User: What surface of the target does this binder cover?

Reply: It covers a stretch of hydrophobic strands and the polar loops and short helix beside them, on deoxyuridine 5'-triphosphate nucleotidohydrolase from Microsporidia. The structures are models, and every verdict on binding comes from a computed assessment of the interface, with nothing measured.

User: Here are the sequences.

Target: MTVSEIRVRKINPRAKIPKRQSEGAAGYDIHSVESGRIPPNGRKSVRTGLAWDVPQSVVGLVFGRSGLALRNWIEVVETCVHPGEDKELVITLVNNGREVFEYEESSRIAQLVFVPVLSCEIDLVESLDLTERGCLGFGSTGMK

Starting binder, an 81-residue minibinder: DEIERLVDEAIELIAKALYQNLKEDEGGEVSEEKLEELIAYFKRQPEFRRAMLKVIFGLGGDANELVKLAQKVFRDWLRSQ

Computed backbone of the complex, before any changes:
Amino acid sequence: MTVSEIRVRKINPRAKIPKRQSEGAAGYDIHSVESGRIPPNGRKSVRTGLAWDVPQSVVGLVFGRSGLALRNWIEVVETCVHPGEDKELVITLVNNGREVFEYEESSRIAQLVFVPVLSCEIDLVESLDLTERGCLGFGSTGMK
Amino acid sequence: DEIERLVDEAIELIAKALYQNLKEDEGGEVSEEKLEELIAYFKRQPEFRRAMLKVIFGLGGDANELVKLAQKVFRDWLRSQ
Repeated sequence: MTVSEIRVRKINPRAKIPKRQSEGAAGYDIHSVESGRIPPNGRKSVRTGLAWDVPQSVVGLVFGRSGLALRNWIEVVETCVHPGEDKELVITLVNNGREVFEYEESSRIAQLVFVPVLSCEIDLVESLDLTERGCLGFGSTGMK
Repeated sequence: DEIERLVDEAIELIAKALYQNLKEDEGGEVSEEKLEELIAYFKRQPEFRRAMLKVIFGLGGDANELVKLAQKVFRDWLRSQ
């Protein structure tokens, strides 16, 4: 279905356009546009130079990279990519290790995974006695 | 049903991403057999499934908790290997 495409725009000419690594790959590499250093117990907001335009049917989850977590104790502060936003994706890294963590321009600092979500419209009504309306794209839906 | 299908699809995407990233960072090759084992392992984690459901359906889901749980599940699986 072509209506579910995800768009990305370069905000910085040095930004790397992520590619899926293979058929069925769930994640996209997120690269830093600049170098930096994060001292032990420090944190730093790392620019990616990209703005993502996601459809209403997905949310983007930002995960850390396994190598950085296992070798350097780098944690990624949770960030979501939401539909309708037009701002740079910025990844905050936390250094829980005992050594300075260094990264370079174009270093892969995180990964982005898009998962499905239900997109429901909120219907403001004067009375709640019998509405069953939910997501228009999925018909009537409800959870809890 | 459709709810369980959405949850399973999201779990598969997350498991694939974590495993593929690990193998790339190690310089190794993806094992489809191991990936299938990992997906099944994730699908059996009730706390993770509940967190995923909350995010998918906008029920106060916490992306931070979901990411942290996914990474914990993955680390636990790695230790069992």

What happens with Asp25Gln and Phe74Leu together?

Reply: Binder Asp25 forms a salt bridge with target Arg65 and a hydrogen bond to the Gly67 backbone, while binder Phe74 only grazes target Ser66. Predicted binding is essentially unchanged, so the starting design stays. Gln25 rests against target Arg65 and hydrogen-bonds to the backbone of Ser66 and Gly67, perhaps making up for the lost charge pair. Leu74 makes only faint contact.

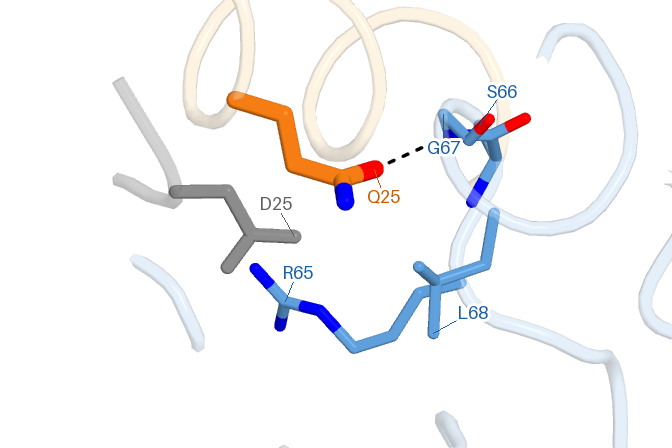
Asp25Gln near target Arg65, Ser66 and Gly67, with the old side chain gray, the new one orange and target residues blue. In every panel, a dashed line is a polar contact in that particular model; only those that persist from model to model count as bonds in the text.

User: What about Leu22Val?

Reply: Leu22, in the binder's first helix, lies against target Ser66. The candidate scores about level with the starting design and is set aside. Valine keeps that contact and adds a hydrogen bond to Ser66 through its own backbone, so a shorter side chain seems tolerated.

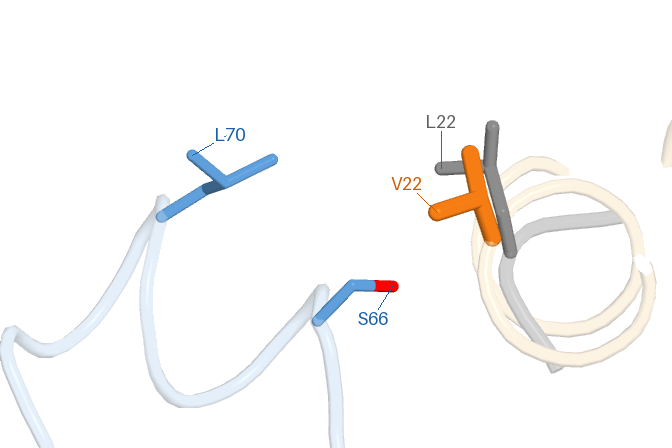
Leu22Val beside target Ser66 and Leu70.

User: And Ile14Phe, on the same helix?

Reply: Binder Ile14 sits on target Phe63 and Val115, in the hydrophobic strands. Predicted binding is sharply reduced, and isoleucine stays. Phe14 touches target Leu61 and Phe63 but leaves Val115, and binder Ala70 loses its contact with target Phe63. The ring is probably too bulky for this spot and disturbs the packing around it.

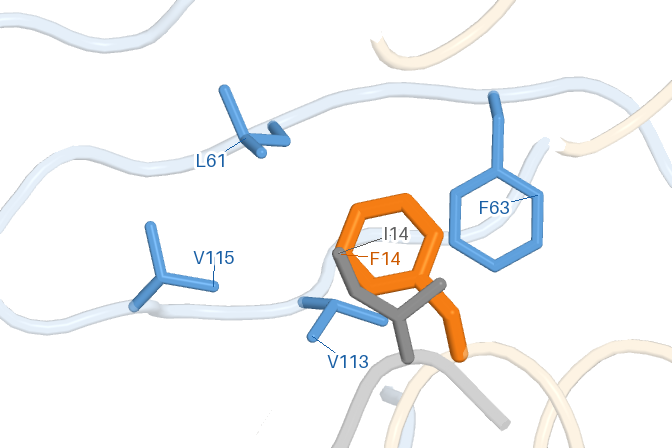
Ile14Phe among target Leu61, Phe63, Val113 and Val115.

User: How does Asn21Gln fare?

Reply: Binder Asn21 touches target Arg65 and Gln111 and hydrogen-bonds to both the backbone and side chain of Ser66. The candidate is predicted to bind more tightly and becomes the best design so far. Gln21 keeps these contacts except the bond to the serine side chain, so the contacts alone don't explain the gain. The extra methylene may let the amide sit more comfortably.

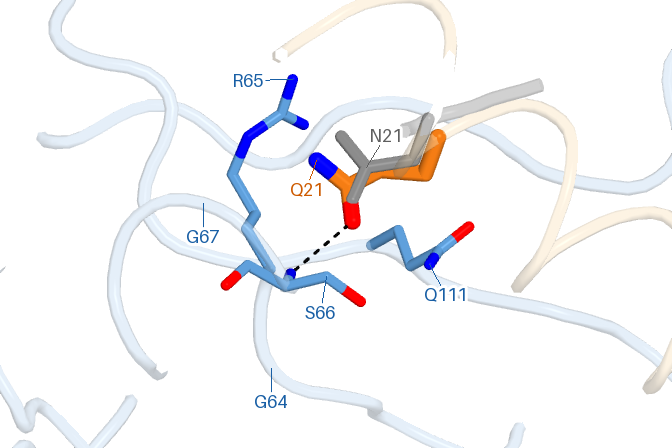
Asn21Gln near target Arg65, Ser66 and Gln111.

User: With Gln21 in place, what does Leu13Arg do?

Reply: Binder Leu13 just brushes target Met1, Ala26, Val113 and Phe114. The substitution leaves predicted binding about the same and is not kept. Arginine lies along target Val113 and hydrogen-bonds to the Phe114 backbone, but binder Glu24 loses a salt bridge to target Arg65, which may offset that.

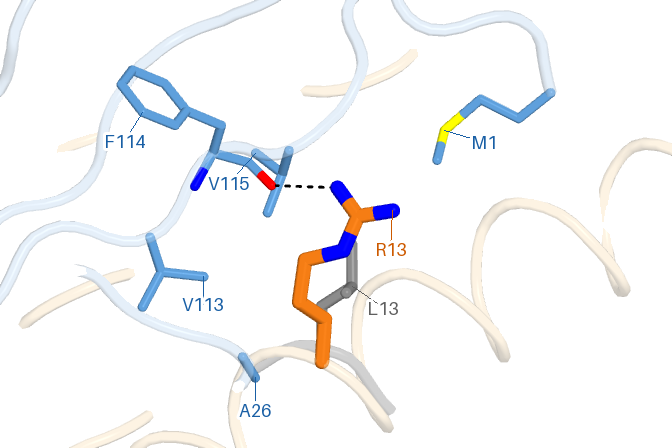
Leu13Arg near target Ala26, Val113 and Phe114.

User: What if Leu13Lys is paired with Leu22Tyr?

Reply: Binder Leu13 has only those light contacts, and Leu22 rests on target Ser66. This is a better predicted binder than the best design so far, and both substitutions carry forward. Lys13 meets target Val113 and the Phe114 backbone, Tyr22 spans target Ser66 and Leu70, and the backbone of binder Asp25 gains a hydrogen bond to target Arg71. Arginine at 13 makes the same contacts without benefit, which hints at a role for tyrosine, but neither substitution is tested alone.

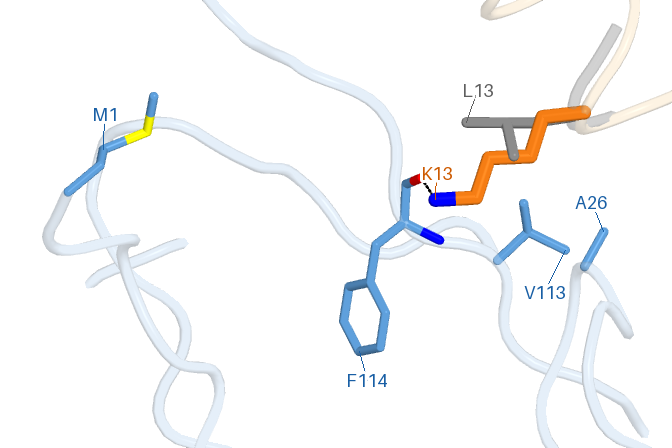
Leu13Lys near target Ala26, Val113 and Phe114.

User: What about Lys68Arg, in the binder's fourth helix?

Reply: In the best design so far, binder Lys68 leans against target Glu78. Predicted binding is virtually unchanged, so lysine remains. Arginine touches the same glutamate without forming a salt bridge, apparently an even trade of one long, positive side chain for another.

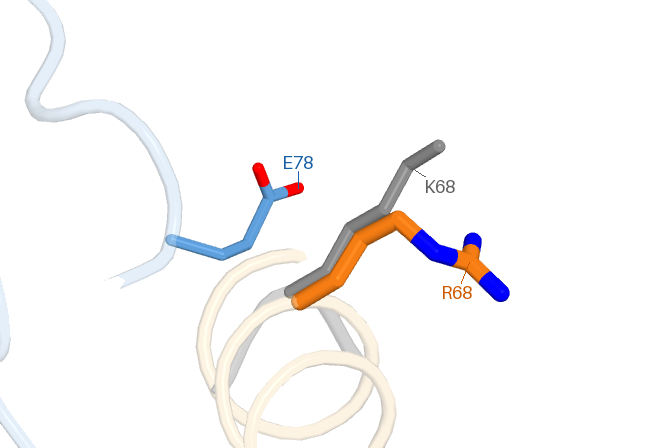
Lys68Arg beside target Glu78.

User: And Ala63Pro together with Lys68Arg?

Reply: Binder Ala63 contacts target Cys80, and Lys68 contacts target Glu78. Predicted binding is improved, making this the best design so far. Pro63 reaches target Val59 as well as Cys80, and Arg68 now forms a salt bridge with Glu78. Elsewhere, binder Phe74 settles on target Ser66 and binder Asp25 pairs with target Arg108, though some contacts nearby are lost. Since arginine alone makes no difference, proline seems to matter, by itself or in combination. Its rigid ring may steady the start of the helix.

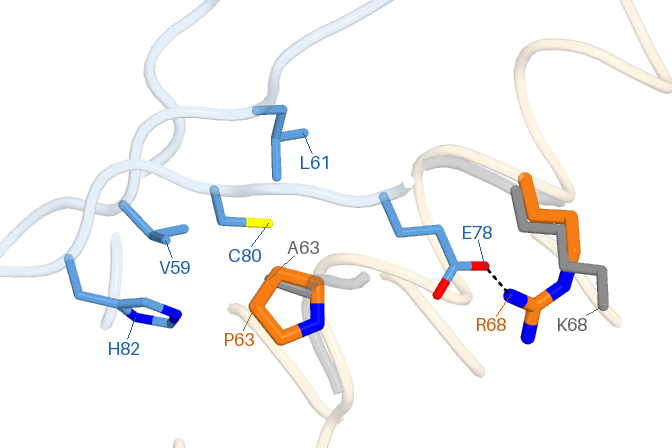
Ala63Pro and Lys68Arg with target Val59, Glu78 and Cys80.

User: What comes of Ile3Lys with Asn64Phe?

Reply: Binder Ile3 has no lasting contact with the target at this stage, and Asn64 touches target Glu78. The candidate scores about the same as the best design so far, and neither substitution is adopted. Lys3 also stays clear of the target, while Phe64 spreads over target Glu78, Thr79 and Cys80. Covering this fairly polar loop with a ring may be worth little.

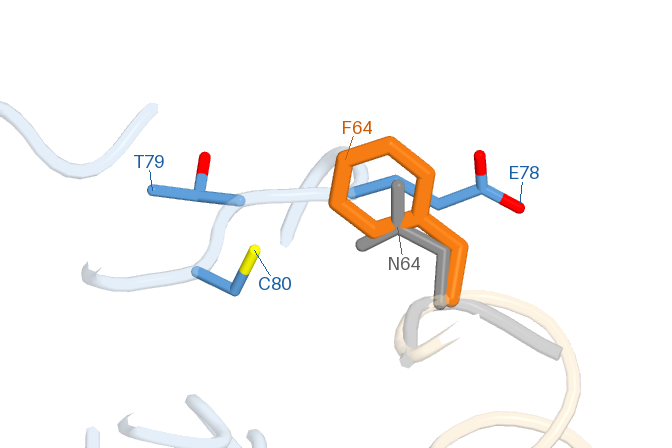
Asn64Phe over target Glu78, Thr79 and Cys80.

User: How about Ala10Ile and Val55His?

Reply: Binder Ala10 skims target Val115, and Val55, in the third helix, skims target Val59 and the stretch from Val115 to Val117. Predicted binding holds steady, and the pair is dropped. Ile10 presses on target Val115 and Pro116, while His55 meets the three valines and hydrogen-bonds to the Pro116 backbone. The cost of burying a polar ring might cancel the closer packing, though the contacts don't settle it.

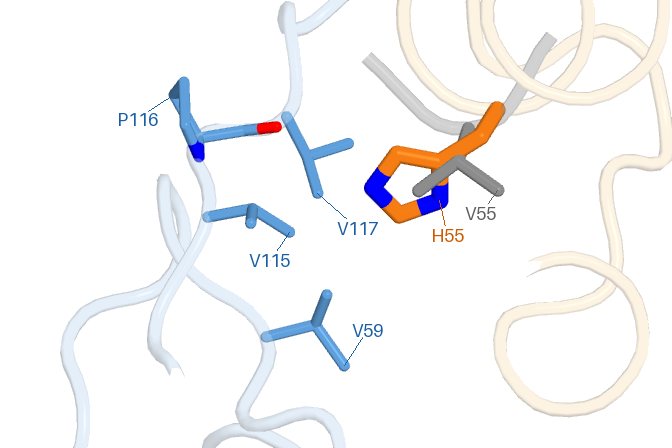
Val55His near target Val59, Val115, Pro116 and Val117.

User: What does Lys13Tyr do?

Reply: Binder Lys13 lies on target Val113 and hydrogen-bonds to the Phe114 backbone. Tyrosine gives a comparable predicted binder, so lysine stays. The new side chain keeps Val113, touches target Ala26 and bonds to that residue's backbone instead, while binder Ile14 loses contact with target Phe63. This position seems to accept various long side chains, with no special need for the Phe114 bond.

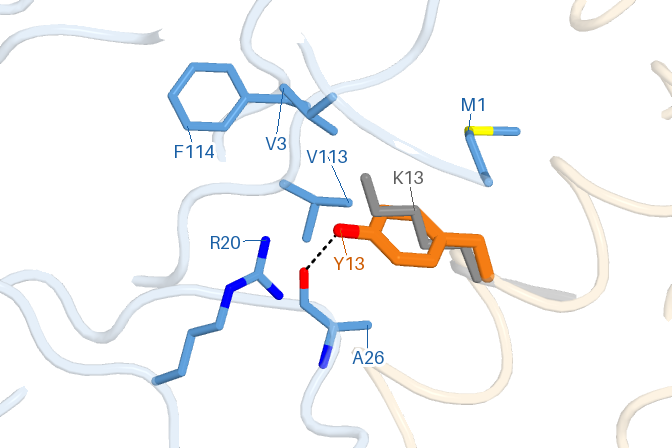
Lys13Tyr near target Ala26, Val113 and Phe114.

User: And Glu24Asp with Leu66Ile?

Reply: Binder Glu24 forms a salt bridge with target Arg108 while sitting near the like-charged Asp29, and binder Leu66 rests on target Leu61. There is no real change in predicted binding, and neither is kept. Asp24 has the same attraction and repulsion, as expected with the charge preserved. Ile66 draws back from target Leu61, while binder Gln20 gains a hydrogen bond to the target's Ala26 backbone.

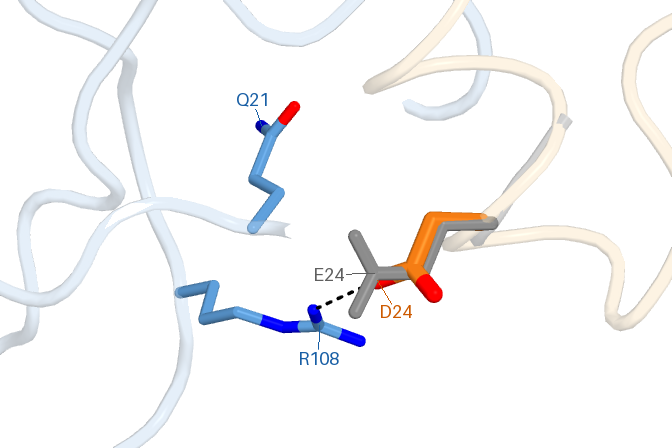
Glu24Asp near target Gln21 and Arg108.

User: What happens with Phe74Leu by itself?

Reply: Binder Phe74 now sits against target Ser66. The candidate is predicted to bind more weakly, so phenylalanine stays. Leucine hardly reaches the serine, and the salt bridges from binder Asp25 to target Arg108 and from binder Arg68 to target Glu78 disappear. The earlier pairing with Asp25Gln tolerates this substitution, but there the ring only grazes the target. Its value probably depends on the surrounding design.

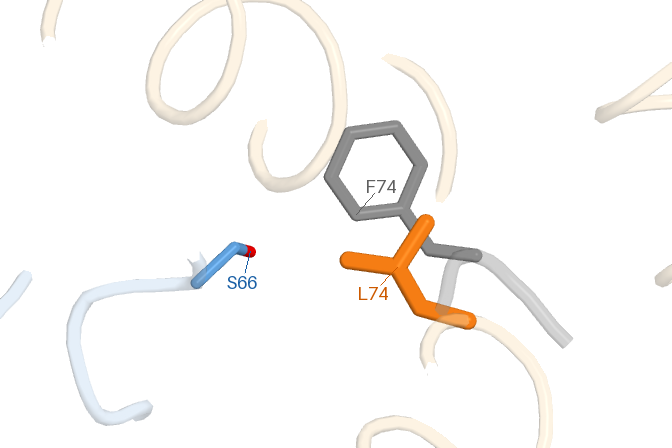
Phe74Leu beside target Ser66.

User: What about Asp1Asn?

Reply: Asp1, at the binder's amino terminus, makes no consistent contact with the target. Predicted binding is effectively unchanged, and aspartate remains. Asparagine is equally remote, so removing this charge probably has little bearing on the interface.

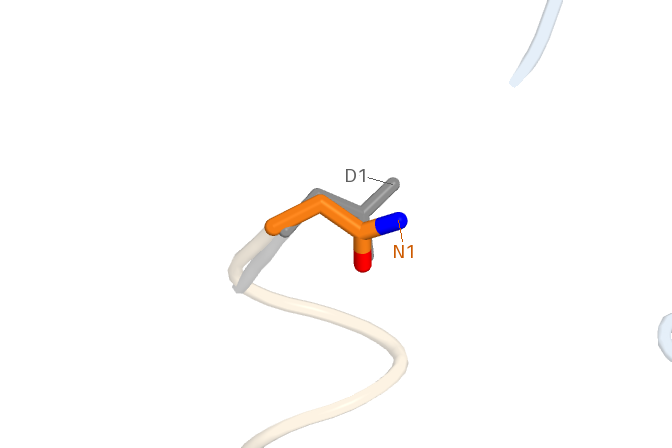
Asp1Asn, with the old binder laid onto the new pose and no target residue close enough to be drawn.

User: How does Pro63Ile compare?

Reply: Binder Pro63 nestles against target Val59 and Cys80. This candidate scores below the best design so far and is discarded. Isoleucine touches the same residues, but the binder's first helix exchanges several contacts, losing the salt bridge from Asp25 to target Arg108. With alanine and isoleucine both trailing, proline's advantage plausibly lies in shaping the backbone more than in hydrophobic contact.

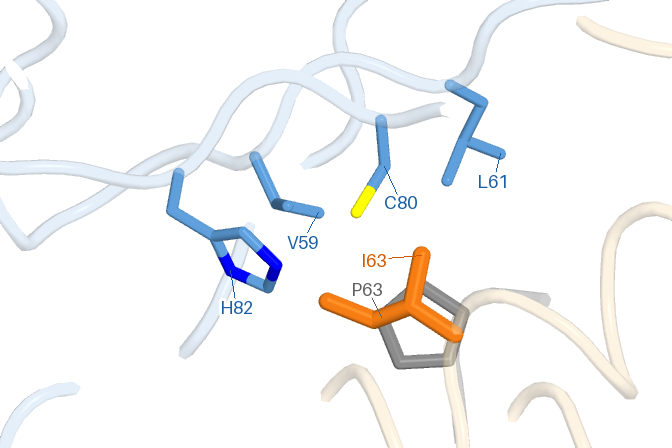
Pro63Ile near target Val59, Leu61 and Cys80.

User: And Leu18Ile with Glu26Lys?

Reply: Binder Leu18 lies on target Phe63, and Glu26 forms a salt bridge with target Arg71. The result is a poorer predicted binder, and both original residues stay. Ile18 still touches Phe63, but Lys26 has no stable partner, and binder Asp25 loses target Arg108. Reversing a charge beside an arginine is the likelier cause, although isoleucine's different branching could contribute.

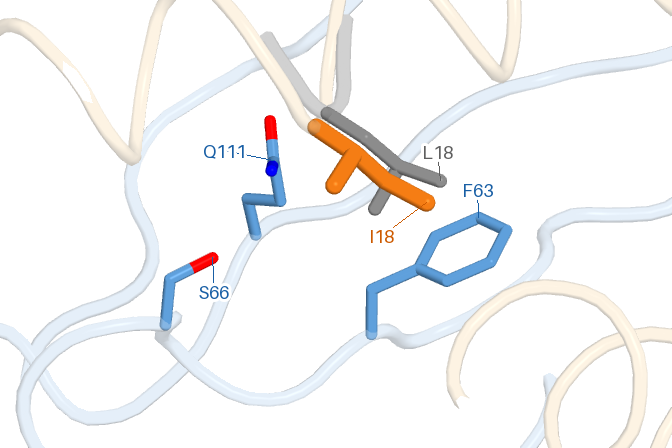
Leu18Ile near target Phe63, Ser66 and Gln111.

User: Which design is best overall?

Reply: The one carrying Leu13Lys, Asn21Gln, Leu22Tyr, Ala63Pro and Lys68Arg. It scores far above the starting design, and its interface is modelled with confidence.

Its sequence is: DEIERLVDEAIEKIAKALYQQYKEDEGGEVSEEKLEELIAYFKRQPEFRRAMLKVIFGLGGDPNELVRLAQKVFRDWLRSQ

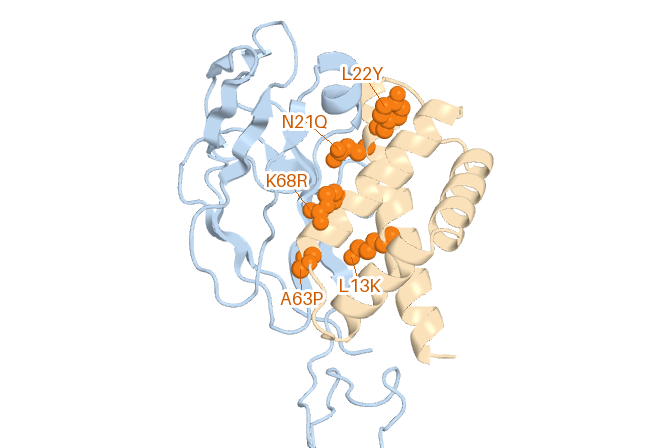
The whole final complex, with the target pale blue, the binder pale orange and side chains that differ from the start as orange spheres.

User: What does this target want from a binder?

Reply: The predictions favor a close hydrophobic fit over target Leu61, Phe63 and Val115, supplied by binder Ile14, Leu18, Leu66, Val67 and Ala70. Binder Ile56 and Phe57 extend it to target Leu118. Position 14 prefers isoleucine to a bulky ring, and position 63 prefers proline, against target Val59 and Cys80.

At the polar edge, they favor glutamine at binder position 21, beside target Arg65 and Gln111, and phenylalanine at 74, on target Ser66. Tyr22 and Lys13 help as a pair, though position 13 looks permissive. Acidic residues at binder positions 24 to 26 complement target Arg65, Arg71 and Arg108, while binder Arg68 and Arg75 answer target Glu78 and Glu75.

Avoid crowding position 14, replacing Pro63 with isoleucine or shrinking Phe74 once it engages, and be wary of a positive charge facing target Arg71. Extra contacts alone are a poor guide, since several candidates add them with no gain in predicted binding.